# Mutational analysis of a minibinder against a putative pterin-4-alpha-carbinolamine dehydratase

The surface that the binder covers on this putative pterin-4-alpha-carbinolamine dehydratase consists of an exposed β-strand edge and the largely hydrophobic helical face beside it. The binder is a 73-residue miniprotein.

Target sequence: MMSLTEKKCVPCEGGVPTIQGQEIENYTCQLKSKWTVVEEKLLRREFTFPDFVTALAFVNKVGAIAEEEGHHPDLHLSYGKVVVELWTHAIQGLSENDFIVAAKIDALGF

Starting binder sequence: MSSGSSMTVTISGDNADLQLEFEFDEEGHPNLKIKWMKKGSKEFKEELKKFLEEHKEDFEKYKPLYDFLISFL

This is the structural model for those sequences.
Amino acid sequence: MMSLTEKKCVPCEGGVPTIQGQEIENYTCQLKSKWTVVEEKLLRREFTFPDFVTALAFVNKVGAIAEEEGHHPDLHLSYGKVVVELWTHAIQGLSENDFIVAAKIDALGF
Amino acid sequence: MSSGSSMTVTISGDNADLQLEFEFDEEGHPNLKIKWMKKGSKEFKEELKKFLEEHKEDFEKYKPLYDFLISFL
């Protein structure tokens, strides 16, 4: 059985159905419990840090994952905090890529 | 106390474009929103370079952030 962190993101073309309903739960059970699903359209998680520099270091690590996978989250960096939001623009909702990247962020150990 | 300033910069990387929104809160701390947009890298570099020059003094307190942004040029 292949875990999400063992998978590779694949380009998602428009017109493909979003992940919804029970299928969302099949993915979120594999993630850290602090990820929130918003309106079945995006994943959101807040990470807290002691200062701006440590929060920025986290942003750089997430950026490296995003570049490797070719799938990038929205990030809100403020003093001591990073909010990560994952969704797939091409389909205006959730794809497997969103869950793959979320799992790889979880693996960073924050 | 510093006043807030806000702007949007489209940042392009090899695999994705970025949109960057900045503001500084009442305590002078930066708030940065990074949105991934699929746009060309030429526009990103030109806009980012102009933004950094126009706001150079605003970034002096936050050298790691400035270095992060420069790495895209």
């Amino acid at each position: 059985m292949m875990s999400l962190t063992e998978k590779k993101c694949v380009p998602c073309e428009g017109g493909v159905p979003t992940i919804q309903g029970q299928e969302i739960e099949n993915y979120t059970c594999q993630l850290k419990s602090k990820w929130t699903v918003v309106e079945e359209k995006l994943l959101r998680r807040e990470f807290t840090f002691p200062d701006f520099v440590t929060a920025l270091a986290f942003v750089n690590k997430v950026g490296a994952i995003a570049e490797e996978e070719g799938h990038h989250p929205d990030l809100h960096l403020s003093y001591g905090k990073v909010v990560v939001e994952l969704w797939t623009h091409a389909i205006q909702g959730l794809s497997e890529n969103d869950f793959i990247v979320a799992a790889k962020i979880d693996a960073l150990g924050f | 106390m510093s006043s807030g300033s806000s702007m949007t910069v489209t940042i392009s990387g090899d695999n994705a474009d970025l949109q960057l929104e900045f503001e500084f809160d009442e305590e002078g701390h930066p708030n940065l929103k990074i949105k991934w947009m699929k746009k060309g890298s030429k526009e990103f570099k030109e806009e980012l370079k102009k933004f950094l020059e126009e706001h150079k003094e605003d970034f002096e307190k936050y050298k790691p952030l400035y270095d992060f942004l420069i790495s895209f040029l």

The binder's third strand pairs with that edge, L32 and I34 forming backbone hydrogen bonds with target L77 and L75, respectively. Binder P30, Y62 and L65 gather around target F52, while F68, on the second helix, rests against target L56, V59 and N60.

All structures and effects on binding described here are computed, and none has been tested experimentally. Each mutant is compared with the parent sequence, the best design up to that point. Residues belong to the binder unless labeled as the target's.

## 1. H29R/P30A/L32S/Y62Q

H29R/P30A/L32S/Y62Q is predicted to destabilize the complex. In the parent, H29 contacts target Y79, P30 and Y62 contact target F52, and L32 lies against target L77. The mutant cannot be placed reliably. Lost hydrophobic packing is a plausible cause, although no single mutation can be blamed.

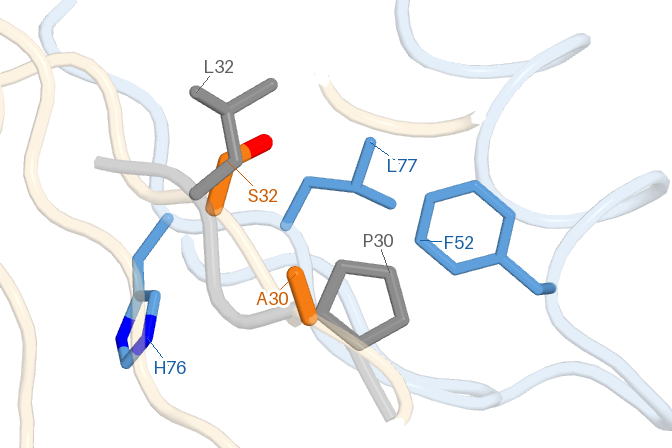
L32S and P30A overlaid on the parent pose near target F52, H76 and L77, with old side chains gray, new ones orange and target residues blue. Throughout, dashed lines are the polar contacts of just the one model drawn; the text follows the consensus of the predictions, so the two can differ.

## 2. K38R

With K38R, predicted binding is essentially unchanged, and the parent sequence is retained. The loop lysine has no consistent partner, whereas arginine reaches target H72. Meanwhile W36 shifts from target H72 to target H89, so contacts may simply be redistributed.

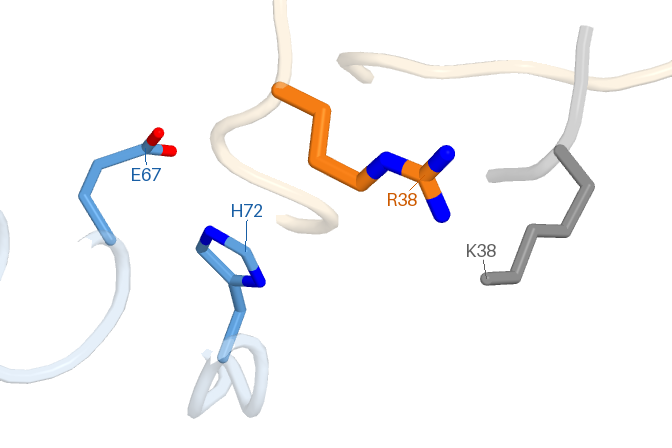
K38R near target E67 and H72, with the parent overlaid on the mutant pose.

## 3. P30I/I34A

P30I/I34A is computed to be unfavorable. The mutations replace strand residues that touch target F52 and L75, and no well-defined binding mode emerges. Alanine can still pair through its backbone but probably covers target L75 poorly; P30I may also contribute.

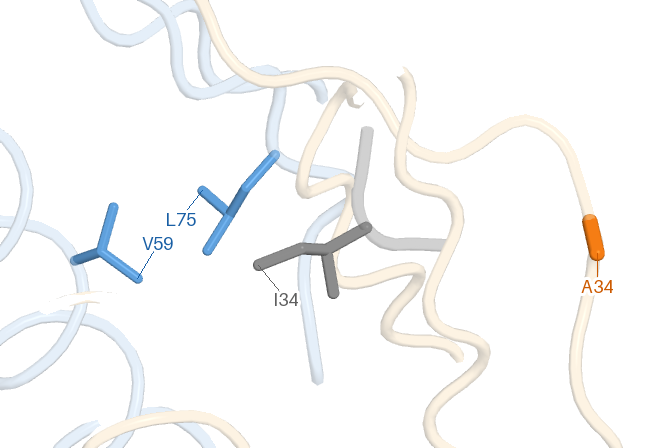
I34A overlaid on the parent pose beside target V59 and L75.

## 4. N15L/I34L/L65H/F68W

Predicted binding is reduced for N15L/I34L/L65H/F68W. Loop residue N15 has no regular contact, but the other positions cover target L75 and the helical face. The mutant's orientation is uncertain. Polar histidine may suit target F52 less well than leucine does, though its effect is not isolated.

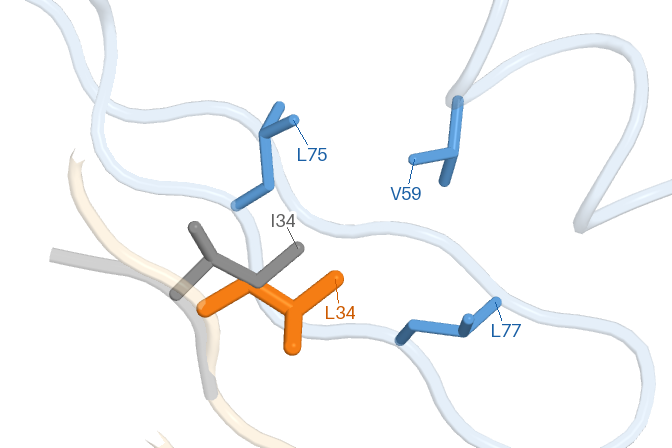
I34L with target V59, L75 and L77.

## 5. Q19L/I34A

The double mutant Q19L/I34A is predicted to destabilize the complex. Q19, on the second strand, makes no lasting contact, whereas I34 lies on target L75. Both mutants containing I34A lack a dependable pose, which suggests that bulk matters here, although alanine is never introduced alone.

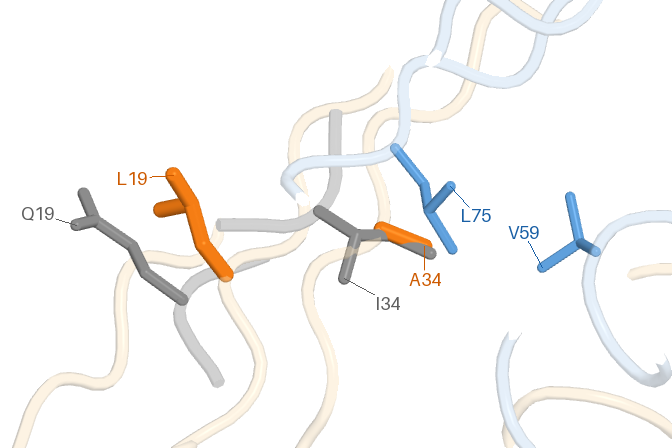
I34A and Q19L, shown with target V59 and L75.

## 6. M1Q/K33Y/W36D

M1Q/K33Y/W36D is predicted to stabilize the complex and becomes the parent sequence. Where K33 only grazes the target strand, Y33 packs against target H76. D36 gives up tryptophan's contacts with target H72 and P73 but keeps the backbone hydrogen bond to target D74. Position 1 stays unengaged.

Neighboring M37 now settles against target V59 and G63 and pairs its backbone with target P73, while K35 and Y62 lose their packing on target D74 and F52. Removing the bulky indole may let the loop extend the strand pairing, but the tyrosine could also account for the gain.

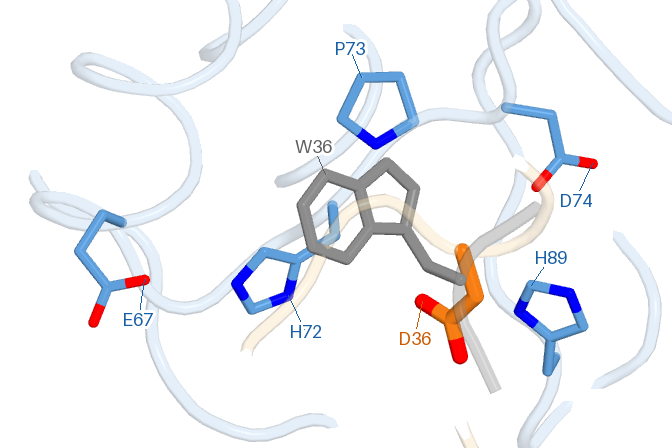
W36D among target E67, H72, P73, D74 and H89.

## 7. L65M/F68W

L65M/F68W is computed to be about neutral and is not adopted. M65 preserves the contact with target F52. W68 still covers target L56 and V59, and hydrogen-bonds to target N60 in place of packing against it. This face appears to tolerate other large nonpolar side chains.

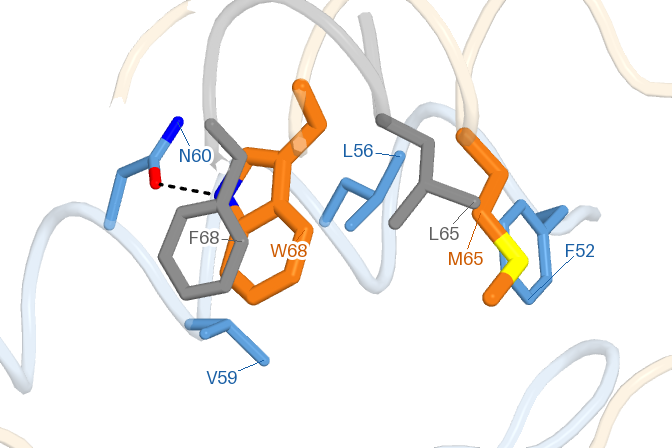
F68W and L65M with target F52, L56, V59 and N60.

## 8. P30K/I34L/K35R

Predicted binding is sharply reduced by P30K/I34L/K35R. In the parent, P30 meets target F52, I34 meets target L75, and K35 only brushes target D74. The mutant yields no trustworthy arrangement. A charge beside target F52, or altered branching at position 34, could be responsible.

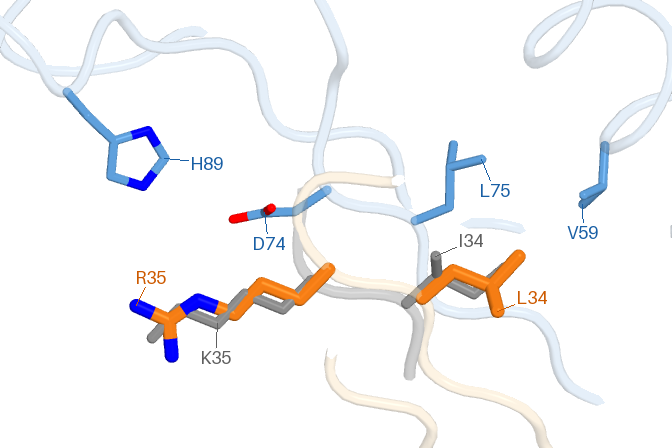
I34L and K35R near target V59, D74, L75 and H89.

## 9. D36N/K38T

D36N/K38T leaves predicted binding about the same, so the parent sequence stands. N36 maintains the backbone hydrogen bond to target D74, and T38 touches target H72 as K38 now does. Neither original charge seems necessary for these contacts.

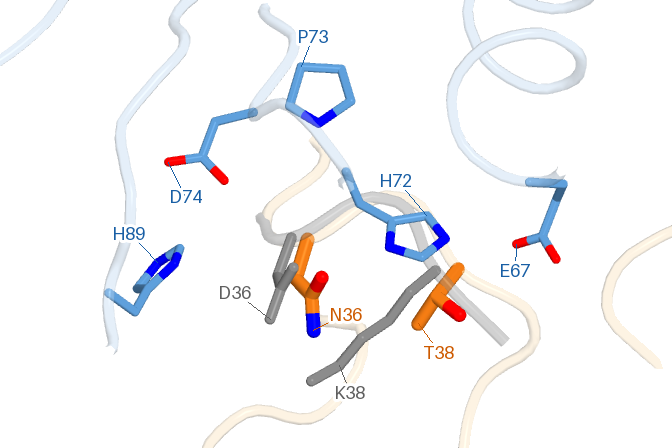
D36N and K38T with target E67, H72, P73, D74 and H89.

## 10. M37T

M37T is computed to be strongly unfavorable. M37 packs against target V59, G63 and L75 while its backbone bonds to target P73; with threonine, the binder's position is unresolved. The short, polar, β-branched side chain probably cannot fill the hydrophobic space beside the target glycine.

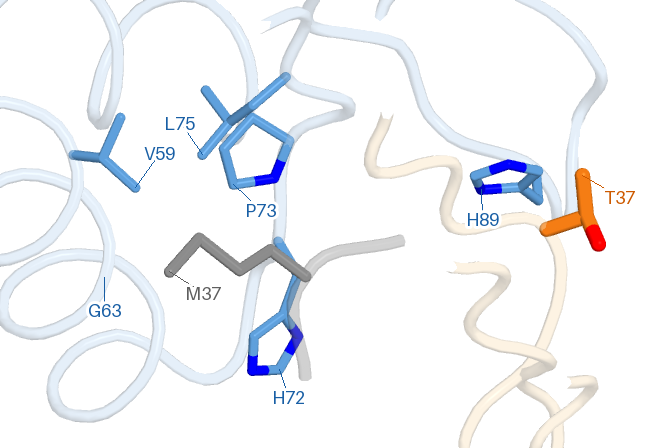
M37T overlaid on the parent pose among target V59, G63, H72, P73, L75 and H89.

## 11. H29M/P64W

H29M/P64W is predicted to destabilize the complex severely. H29 contacts target Y79, and P64, in the second helix, contacts target V53. No convincing complex is obtained for the mutant. Tryptophan may be too large for the proline's place, though a cost from H29M cannot be excluded.

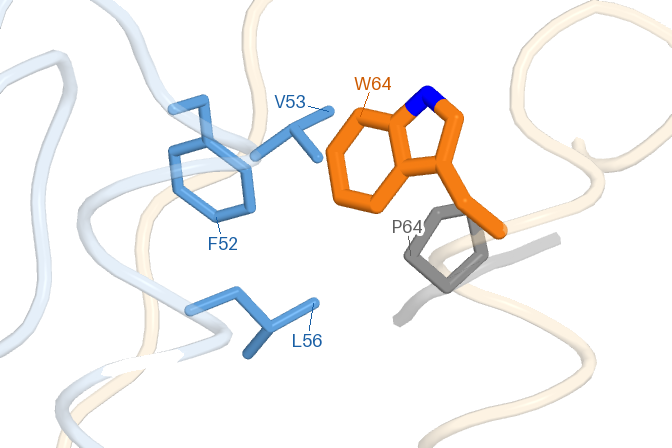
P64W beside target F52, V53 and L56.

## 12. T8K/S12E/M37F/K38R

Predicted binding is improved by T8K/S12E/M37F/K38R, and all four mutations are carried forward. F37 retains methionine's packing and backbone pairing, R38 adds a hydrogen bond to target H72, and K39 gains contact with target E67. Positions 8 and 12 remain outside the interface.

The rigid aromatic ring may better fill the space among target V59, G63 and L75. K38R alone is neutral in mutant 2, so any benefit from it presumably depends on the surrounding sequence.

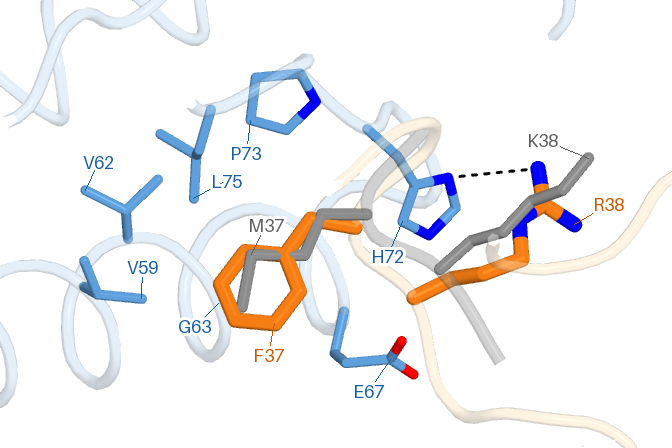
M37F and K38R with target V59, V62, G63, E67, H72, P73 and L75.

## 13. D36K

D36K is computed to be unfavorable. Lysine keeps the backbone bond to target D74 and reaches target H89, and N31 gains a hydrogen bond to target H76, but R38 loses its own to target H72. Since asparagine is tolerated in mutant 9, lysine's length or positive charge is a likelier cause than loss of the acid.

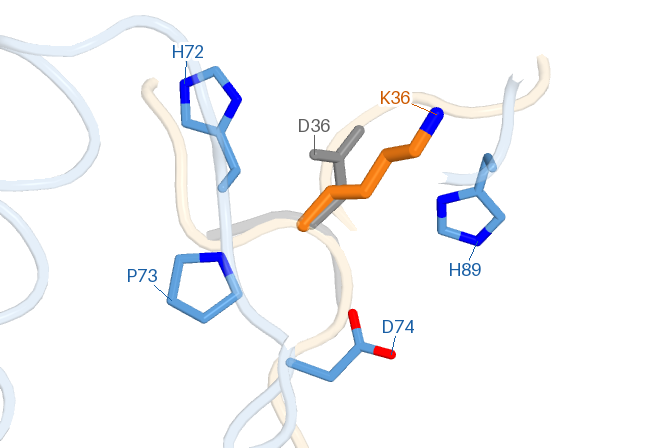
D36K near target H72, P73, D74 and H89.

## 14. F68I

F68I reduces predicted binding. Isoleucine keeps target L56 but exchanges target V59 and N60 for target F52 and L77. P64 replaces L65 against target F52, and N31 bonds to target H76. Given the tolerance of tryptophan in mutant 7, a broad aromatic ring seems better able to span this helical face.

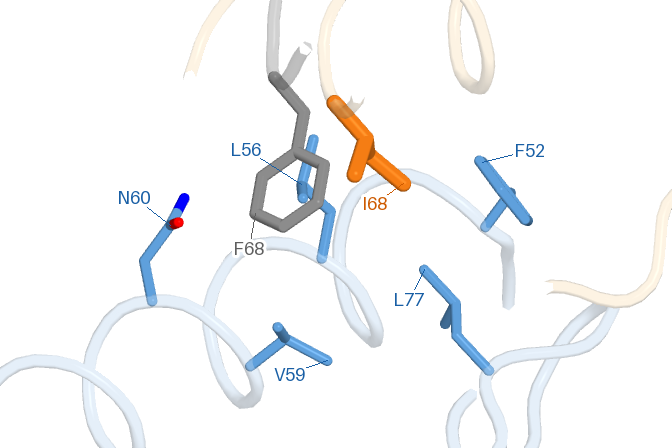
F68I with target F52, L56, V59, N60 and L77.

## 15. F22L

F22L is computed to be favorable and enters the parent sequence. Neither side chain at this second-strand position consistently touches the target, so the contacts do not explain the result. An effect on the binder's own packing is possible.

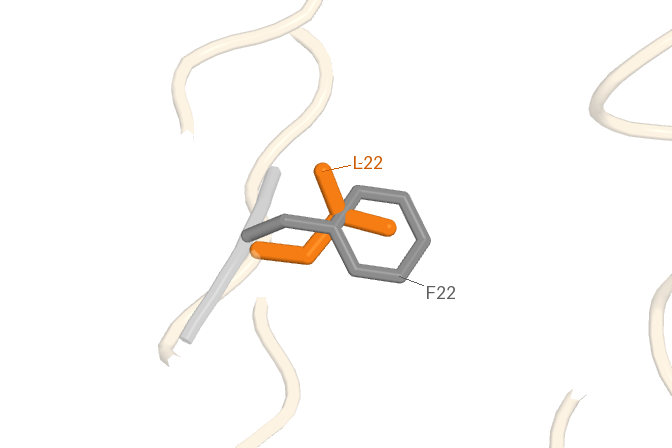
F22L, with no target residue close enough to be drawn.

## 16. N31W/Y33N/F37H/R38H

N31W/Y33N/F37H/R38H is predicted to destabilize the complex greatly. N31 scarcely meets the target, but Y33 engages target D74 and H76, F37 occupies the hydrophobic site, and R38 bonds to target H72. The mutant has no clear docking geometry. A polar residue at 37 recalls M37T, although any of the mutations may contribute.

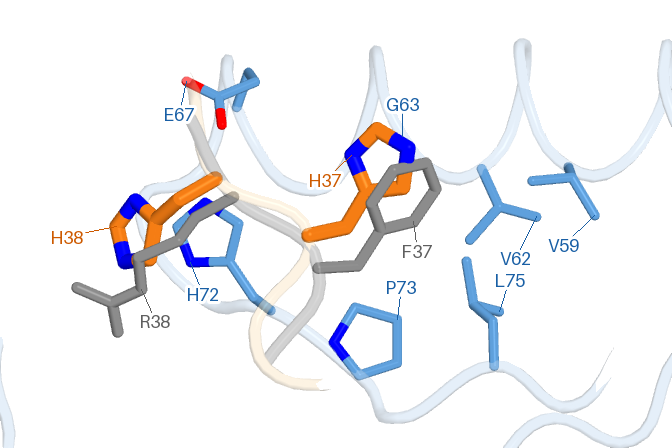
F37H and R38H among target V59, V62, G63, E67, H72, P73 and L75.

## 17. V9A/E47K

V9A/E47K is predicted to stabilize the complex and is kept. These positions, in the first strand and first helix, lack persistent target contacts before and after mutation, so the interface offers no direct explanation.

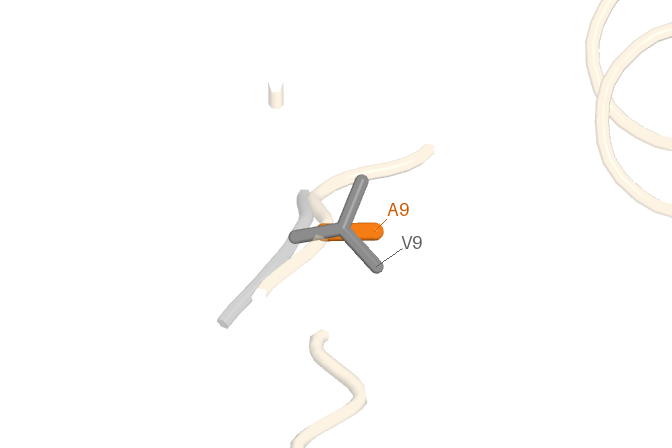
V9A, with no target residue near enough to be shown.

## The resulting design and the preferences of the target

Mutant 17 is the best design overall, with predicted binding greatly improved over the start. It carries M1Q/T8K/V9A/S12E/F22L/K33Y/W36D/M37F/K38R/E47K, and its interface is modeled with confidence.

Final binder sequence: QSSGSSMKATIEGDNADLQLELEFDEEGHPNLYIKDFRKGSKEFKEKLKKFLEEHKEDFEKYKPLYDFLISFL

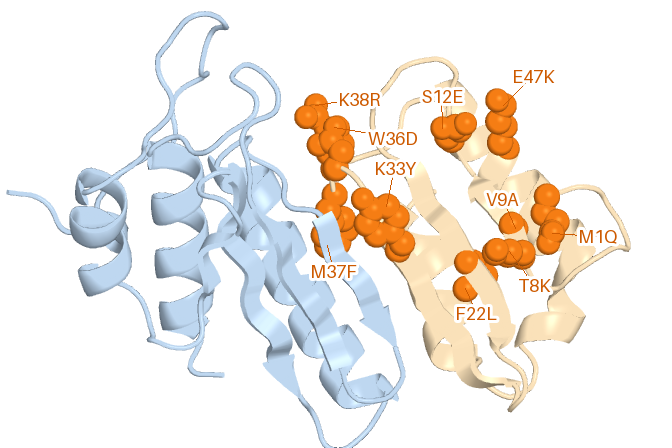
The final complex, with the target pale blue, the binder pale orange and side chains that differ from the start as orange spheres.

The predictions favor a binder that extends the target's sheet, with backbone hydrogen bonds from positions 32, 34, 36 and 37 to target L77, L75, D74 and P73. The clearest side-chain preferences are a large hydrophobic residue at 37 and an aromatic ring at 68, both facing the target helix. The best design also keeps aliphatic L32 and I34, and covers target F52 and V53 with P30, Y62, P64 and L65. On the polar side, it places Y33 over target D74 and H76, a short residue at 36, R38 at target H72 and K39 at target E67.

The predictions disfavor a small polar residue at 37, lysine at 36 and isoleucine at 68. Combined mutants argue less directly against replacing P30, I34 or P64, or adding polar groups around target F52. Positions outside the interface also merit variation, provided the paired strand and its hydrophobic flank are preserved.